Researcher: The target is a bacterial protein of the endonuclease/exonuclease/phosphatase family: MMVVNIHAVNFSLGVDVYSKQLLPIGDQIAHHSGPVIMAGDFNAWSRRRMNALYRFAREMSLRQVRFTDDQRRRAFGRPLDFVFYRGLNVSEASVLVTRASDHNPLLVEFSPGKPDK

The starting antibody Fv, numbered sequentially along each chain, is: VH: EVQLQESGPSLVKPSQTLSLTCSVTGDSITRGERSWIRKFPGNKLEYMGYINRIGYTNYHPSLKSRISITRDTSKNQYYLQLNSVTTEDTATYYCARLDYDYWGQGTSVTVSS VL: DIVLTQSPATLSVTPGDSVSLSCRASQSVYDLLHWYQQKSHESPRLLIKYADERLSGIPSRFSGSGSGTDFTLSINSVETEDFGMYFCQQDFDDPPTFGGGTKLEIK

Structure prediction before any mutation:
């Protein structure tokens, strides 16, 4: 199982810089044959950043964890923190509301699963 | 110049397996997501499924029990197999790479006894 | 899966009219909503990607708007070459899906 922890660049003068930081990660994920978890602060606060992130995830066969009562930290209406996965099943997903940080913690439980064909 | 071309039978009997080939020139099938889409009589489109650059597949839930998308990278081809067809599978079938808006010409398939 | 509902199913217009085609998603797809045109006997053609990004070579009379669940394709001053089918498509969540389509036809 591969686990990738991401803190994407907070500011750039275009989506190209944002997307380029994902390329080396994509190469590692593409060559990995087992389950993958990719999580962190993706700083996808703009439409173009979010579109680039979702395109990247789809190209790597990563699904996003969906949260009920989604209290993730947002900027300009878009969540900043994400959990993406491949080759696992999500059994639980929650956002813990806290005043201890400006980002609410994400809790996700996975179980083993068959990869989608 | 990129070209996609569908090939396969134009007539298939009910309960048989429909098998189609997409032959691709000018682009490697491992460089992006490769899709199968069909258009029914009455002009409705259905996204049947895809095989992505790393070989993973995803299928429309209504087809999941009987669809298979595979590829042969040495021939630069990818394939659609649809089992247990009925007359409701009569459609024009397209292979496509949607992110670049590359489409085949489509191949008309009739399912009839 | 995410259902895309297009309305109206048929839109009858005279060349020169301006029209709006609606696509509504069953849940938010953010901006990952695309518009295709398909004329008789042709393969589909991408007009608008990511809700509002017109592709190179697509006439400026076509425009897209919306985000989340409600999206609109607008055609200002319809030309005779514009008649045909229009589909929205999402690739935010798997499986990707098309809407049911809107037929744009001459009145």
């Amino acid at each position: 199982m591969m686990v990738v922890n991401i803190h994407a660049v907070n500011f750039s003068l275009g989506v190209d810089v944002y997307s380029k930081q994902l390329l080396p990660i994509g190469d590692q994920i593409a060559h990995h044959s087992g389950p993958v978890i990719m999580a962190g602060d993706f700083n996808a606060w703009s439409r173009r950043r979010m579109n680039a992130l979702y395109r990247f995830a789809r190209e790597m066969s990563l699904r996003q964890v969906r949260f009920t009562d989604d209290q993730r930290r947002r900027a300009f209406g878009r969540p900043l923190d994400f959990v993406f996965y491949r080759g696992l099943n999500v059994s639980e997903a929650s956002v813990l509301v806290t005043r201890a940080s400006d980002h609410n913690p994400l809790l996700v439980e996975f179980s083993p699963g068959k990869p989608d064909k | 110049e990129v070209q996609l071309q569908e090939s396969g039978p134009s007539l298939v009997k009910p309960s048989q397996t429909l098998s189609l080939t997409c032959s691709v020139t000018g682009d490697s099938i491992t460089r992006g997501e490769r899709s199968w889409i069909r258009k029914f009589p009455g002009n409705k489109l259905e996204y049947m499924g895809y095989i992505n650059r790393i070989g993973y597949t995803n299928y429309h839930p209504s087809l999941k029990s009987r669809i298979s998308i595979t590829r042969d990278t040495s021939k630069n081809q990818y394939y659609l197999q649809l089992n247990s067809v009925t007359t409701e599978d009569t459609a024009t079938y397209y292979c496509a790479r949607l992110d670049y808006d590359y489409w085949g010409q489509g191949t008309s398939v009739t399912v009839s006894s | 899966d995410i259902v895309l509902t297009q309305s109206p199913a048929t839109l009858s217009v005279t060349p020169g009219d301006s029209v709006s085609l609606s696509c509504r998603a069953s849940q938010s797809v953010y901006d990952l909503l695309h518009w295709y045109q398909q004329k008789s006997h042709e393969s589909p053609r991408l007009l608008i990607k990511y809700a509002d990004e017109r592709l190179s070579g697509i006439p400026s009379r076509f425009s897209g708007s919306g985000s989340g669940t409600d999206f609109t394709l607008s055609i200002n001053s319809v030309e005779t070459e514009d008649f045909g089918m229009y589909f929205c498509q999402q690739d935010f969540d798997d499986p990707p899906t098309f809407g049911g389509g809107t037929k744009l036809e001459i009145k």

Modeller: All structures and binding changes here are computed predictions, not measurements.

Researcher: Is the candidate with VH T57S and VL F92Y likely to gain or lose affinity?

Modeller: Likely to gain, so it becomes the running best. VL Y92 still rests against target Y54 and R66, though not Q64, while VH 57 goes from grazing the target to no stable contact. VL D91 takes over from VL D94 in pairing with target R58. Neither mutation can be credited alone.

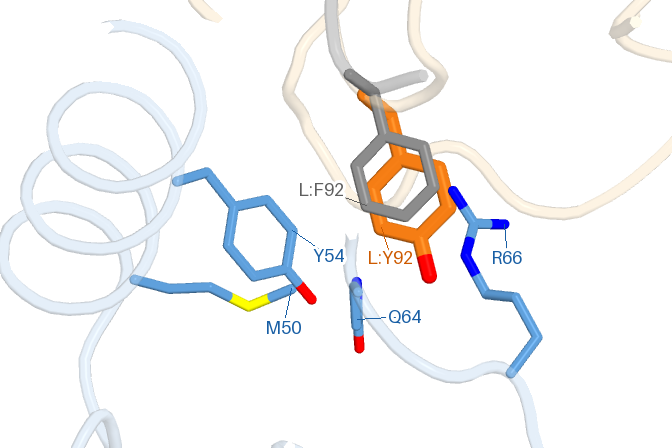
VL F92Y near target Y54, Q64 and R66, with the old side chain gray, the new one orange and target residues blue. Each close-up shows one of several predicted models, with close polar atoms joined by dashes; a bond that most other predictions lack is treated as absent in the text.

Researcher: Is VL D94H an improvement or a regression?

Modeller: A large predicted regression, with no reliable binding pose. The aspartate lies against target R58 and forms a salt bridge with R63. A mostly neutral histidine probably cannot replace that charge.

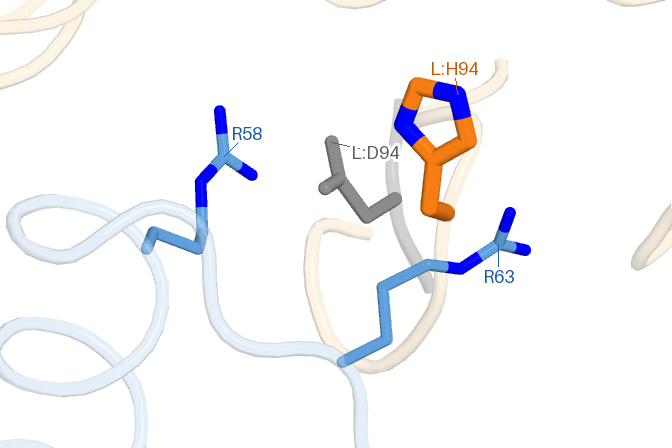
VL D94H beside target R58 and R63.

Researcher: Do VH N52T and the reversion VH S57T do anything to binding?

Modeller: Yes, they strengthen it in the model, and both carry forward. VH T52 packs against target S61, giving up asparagine's hydrogen bonds, while VH 57 stays unengaged. The pose shifts, bringing VH I54 onto target R86 and VH Y56 onto target G87. This reseating of CDR-H2 may explain the gain.

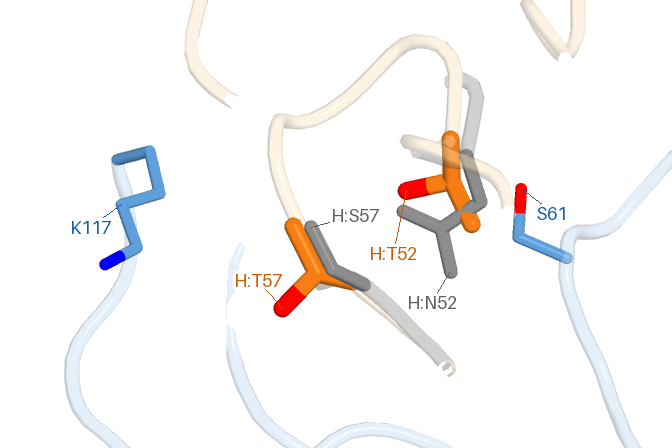
VH N52T and S57T with target S61 and K117, the old binder overlaid on the new pose.

Researcher: What do VL Y30P and VL Y50R mean for target engagement?

Modeller: Probably much weaker engagement; the Fv cannot be placed confidently. VL Y30 covers target M50, R78 and P79 and hydrogen-bonds to R74, while VL Y50 meets target R47, N51 and R55. Losing both rings and adding positive charge near arginines could each hurt.

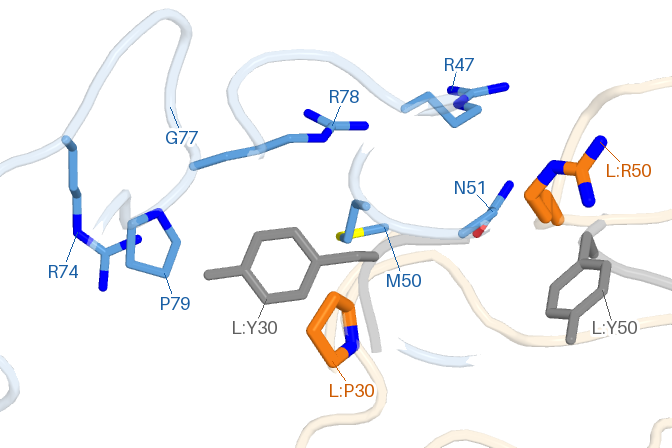
VL Y30P and Y50R among target R47, M50, N51, R74, R78 and P79.

Researcher: Is affinity likely to rise or fall with VL D31N and VL Y92D?

Modeller: Likely to fall sharply, leaving the pose uncertain. VL D31 bridges to target R47 and R78, and VL Y92 lies across target Y54, Q64 and R66. A charge and a broad ring disappear together, so the cause is unresolved.

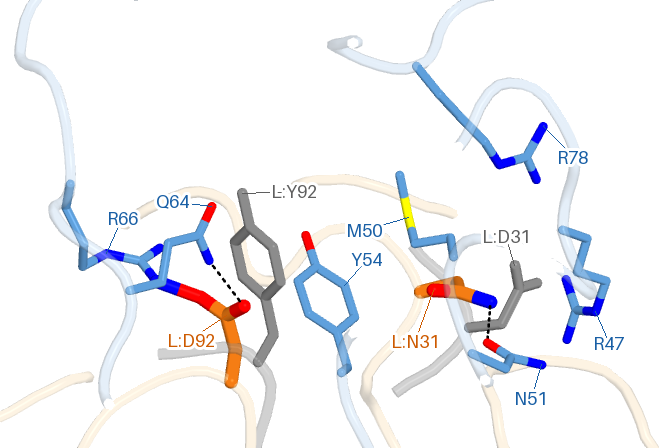
VL D31N and Y92D with target R47, Y54, Q64, R66 and R78.

Researcher: How does VL D31S alone compare with the running best?

Modeller: A predicted improvement, and it is kept. Serine gives up both salt bridges but stays against target R47 and gains a hydrogen bond to N51. A small neutral group may fit better, or cost less to strip of water, than a carboxylate.

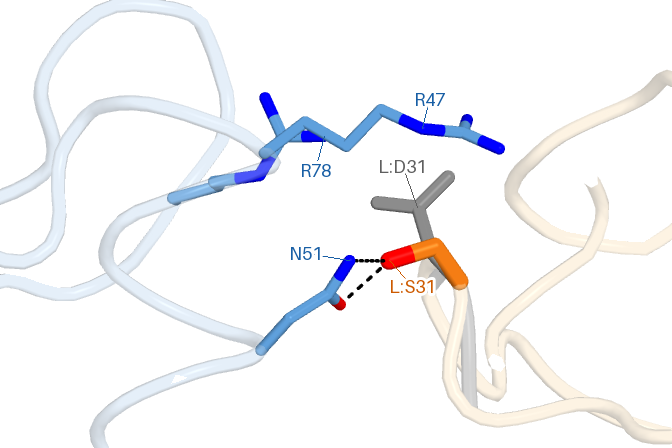
VL D31S beside target R47, N51 and R78.

Researcher: Do VH I54F and VL D93E affect binding at all?

Modeller: Yes, they are predicted to weaken it. VH F54 keeps target R86 and adds A30, S33 and S61, and VL E93 preserves the salt bridge to target R66. VL Q27 loses its hydrogen bond to that arginine, but the contacts don't clearly explain the decline.

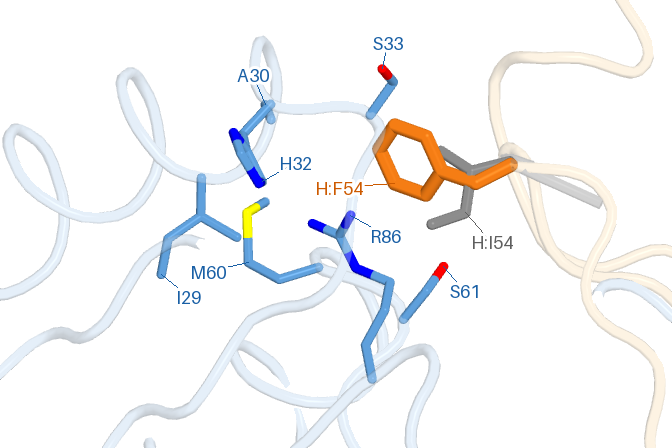
VH I54F near target A30, S33, S61 and R86.

Researcher: Predict the consequence of VL Y30G with VL D93Q.

Modeller: Probably far weaker engagement, without a dependable pose. Glycine removes the ring lying on target M50, R78 and P79, and glutamine removes the charge paired with target R66. Either loss could be responsible.

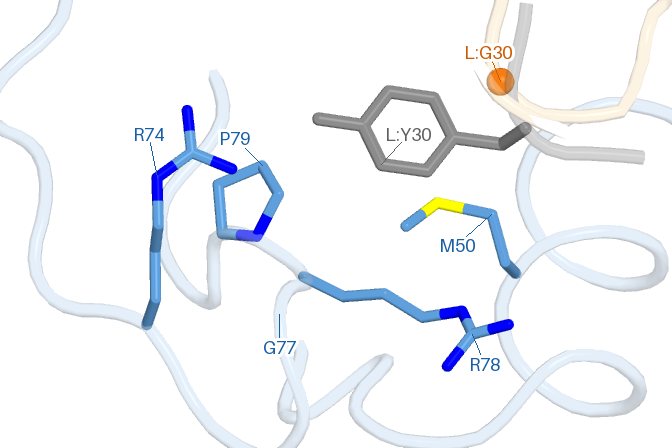
VL Y30G with target M50, R74, R78 and P79.

Researcher: Is VL D93W by itself likely to gain or lose affinity?

Modeller: Likely to lose a great deal, and no convincing complex emerges. A bulky neutral ring replaces the aspartate paired with target R66, suggesting that this spot needs the charge, the small size or both.

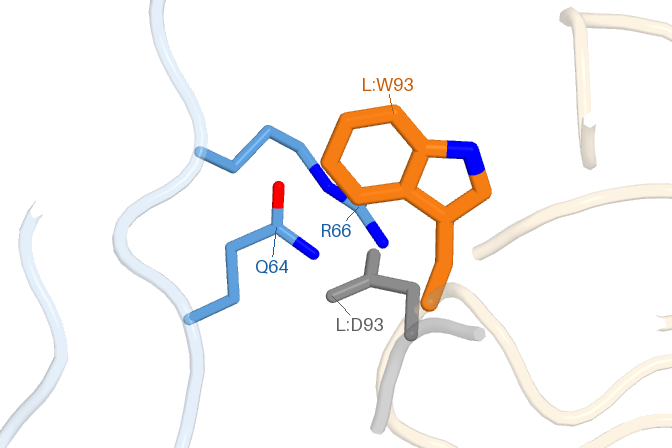
VL D93W beside target Q64 and R66.

Researcher: Is VL L32P a step forward or back?

Modeller: A long step back in predicted binding, with no trustworthy pose. Leucine packs against target Y54. Proline probably sacrifices that contact and, with its constrained backbone, may distort CDR-L1.

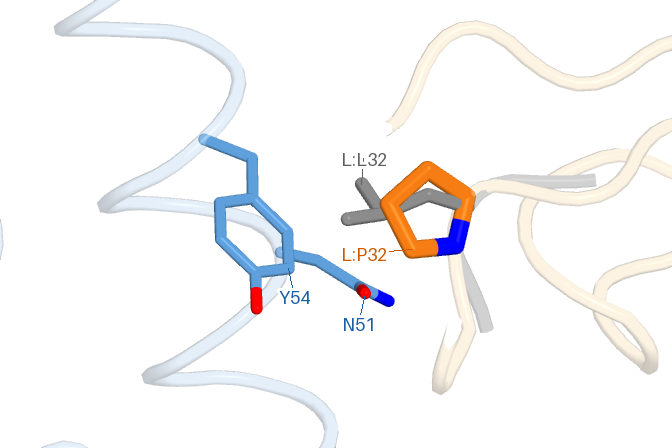
VL L32P near target N51 and Y54.

Researcher: Does pairing VL Y30K with VL Y50A change binding?

Modeller: Yes, it greatly weakens modelled binding and leaves the placement unclear. Lysine brings positive charge where tyrosine meets target R74 and R78, and alanine is probably too short to cover target N51 and R55. Again both tyrosines go together, so their contributions can't be separated.

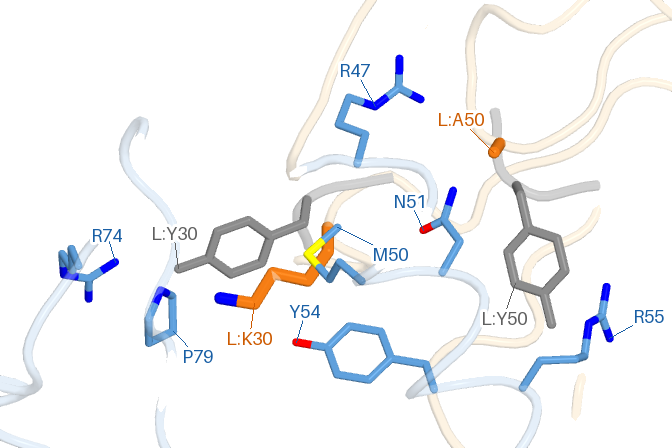
VL Y30K and Y50A among target R47, M50, N51, R55, R74 and P79.

Researcher: What happens to engagement with VH I54D and VL P96F?

Modeller: It probably strengthens, and both join the running best. Where isoleucine only packs on target R86, VH D54 forms a salt bridge, plus a hydrogen bond to the target G34 backbone. VL F96 lies against target R58 and R63, whereas proline merely brushes R58. VH E33 and VH Y50 also pick up target R63. Either mutation, or both, may drive the gain.

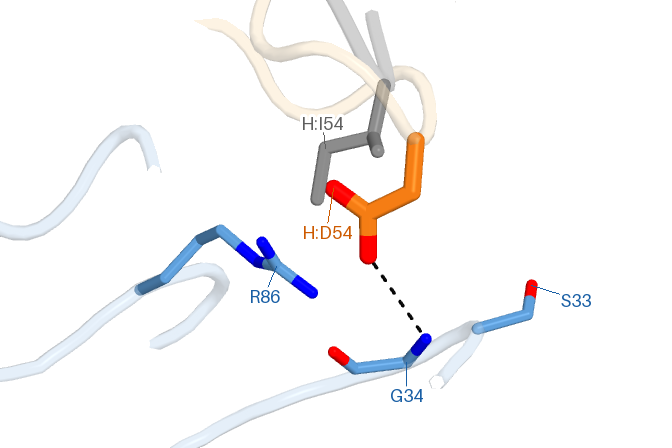
VH I54D with target S33, G34 and R86.

Researcher: Does VL D52N stand to gain or lose affinity?

Modeller: Likely neither; affinity probably holds, and the running best keeps aspartate. The salt bridge to target R47 becomes a hydrogen bond, so a neutral polar partner seems sufficient.

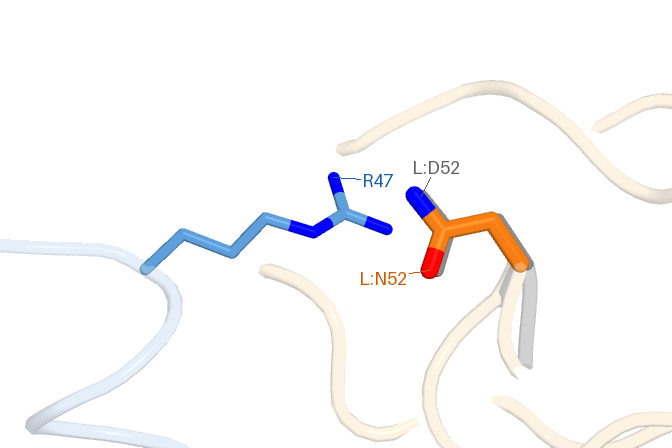
VL D52N beside target R47.

Researcher: Is the candidate with VH Y50E and VL F96Y an improvement or a regression?

Modeller: A large computed regression. VH E50 trades packing on target R63 for a salt bridge. VL Y96 hydrogen-bonds to the same arginine but leaves target R58, and VH D54 loses its bond to target G34. The new polar contacts may not repay the lost aromatic packing.

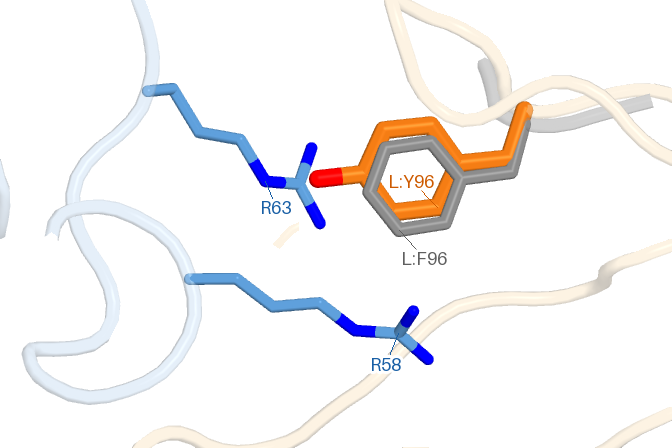
VL F96Y with target R58 and R63.

Researcher: Does VL L32F do anything to binding?

Modeller: Yes, it is expected to weaken it. Phenylalanine retains target Y54 and also reaches M50 and N51, so lost contacts don't account for this. The ring may crowd a space that suits leucine.

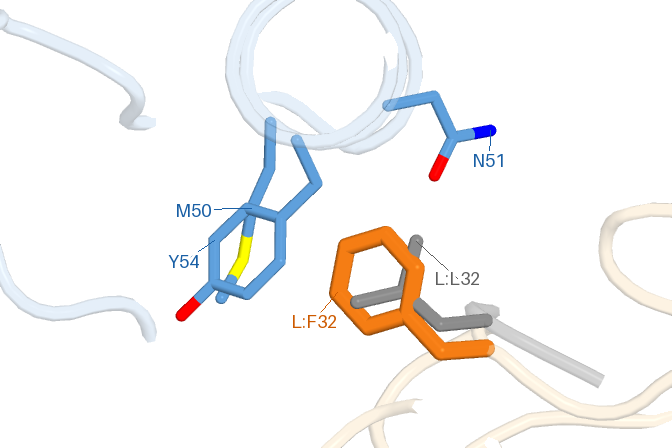
VL L32F near target M50, N51 and Y54.

Researcher: What do you predict for VH E33S with VH Y56W?

Modeller: Probably no change in engagement, so neither is kept. VH S33 exchanges salt bridges to target R58 and R63 for a hydrogen bond to S61. VH W56 retains target G87 and K114 but swaps G34 and P35 for N89 and G113. Packing on target R63 is lost too, and it isn't obvious what compensates.

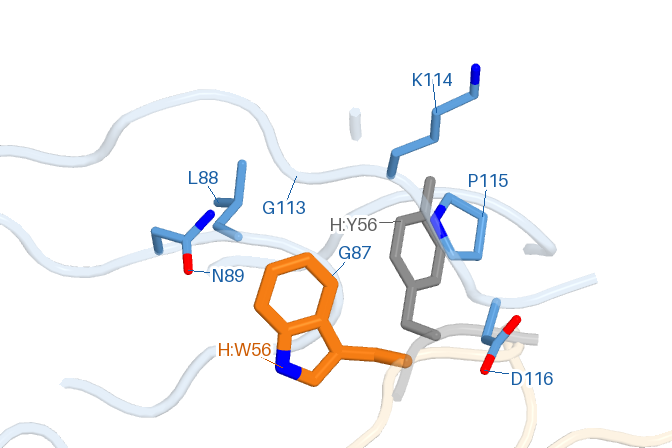
VH Y56W among target G87, N89, G113 and K114.

Researcher: Which design is best overall?

Modeller: The one carrying VH N52T and I54D with VL D31S, F92Y and P96F. It has a confidently modelled interface and is predicted to bind far better than the start: VH: EVQLQESGPSLVKPSQTLSLTCSVTGDSITRGERSWIRKFPGNKLEYMGYITRDGYTNYHPSLKSRISITRDTSKNQYYLQLNSVTTEDTATYYCARLDYDYWGQGTSVTVSS VL: DIVLTQSPATLSVTPGDSVSLSCRASQSVYSLLHWYQQKSHESPRLLIKYADERLSGIPSRFSGSGSGTDFTLSINSVETEDFGMYFCQQDYDDPFTFGGGTKLEIK

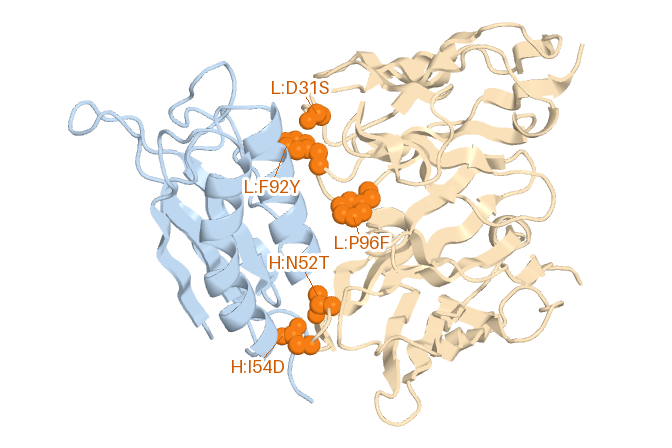
The whole final complex, with the target pale blue, the binder pale orange and side chains that differ from the start as orange spheres.

Researcher: What does this target want from a binder?

Modeller: The predictions favor meeting its arginine-rich surface with both acids and aromatic rings. Short acids suit VL 93 and VL 94, facing target R66 and R63. The favored design also pairs VH D54 with target R86 and VL D91 with target R58. Its rings are tyrosines at VL 30, 50 and 92 and VH 50, plus phenylalanine at VL 96, though the evidence for them comes from paired mutations. Leucine is preferred at VL 32, against target Y54, and a compact threonine at VH 52 sits on target S61.

Not every arginine needs an opposing charge. Near target R47, serine is favored over aspartate at VL 31, and asparagine does about as well as aspartate at VL 52.

The predictions argue against replacing those CDR-L3 acids with rings, putting proline in CDR-L1, or trading the contacting tyrosines for tiny or charged residues. They also discourage adding bulk merely to touch more of the target, as phenylalanine does at VL 32.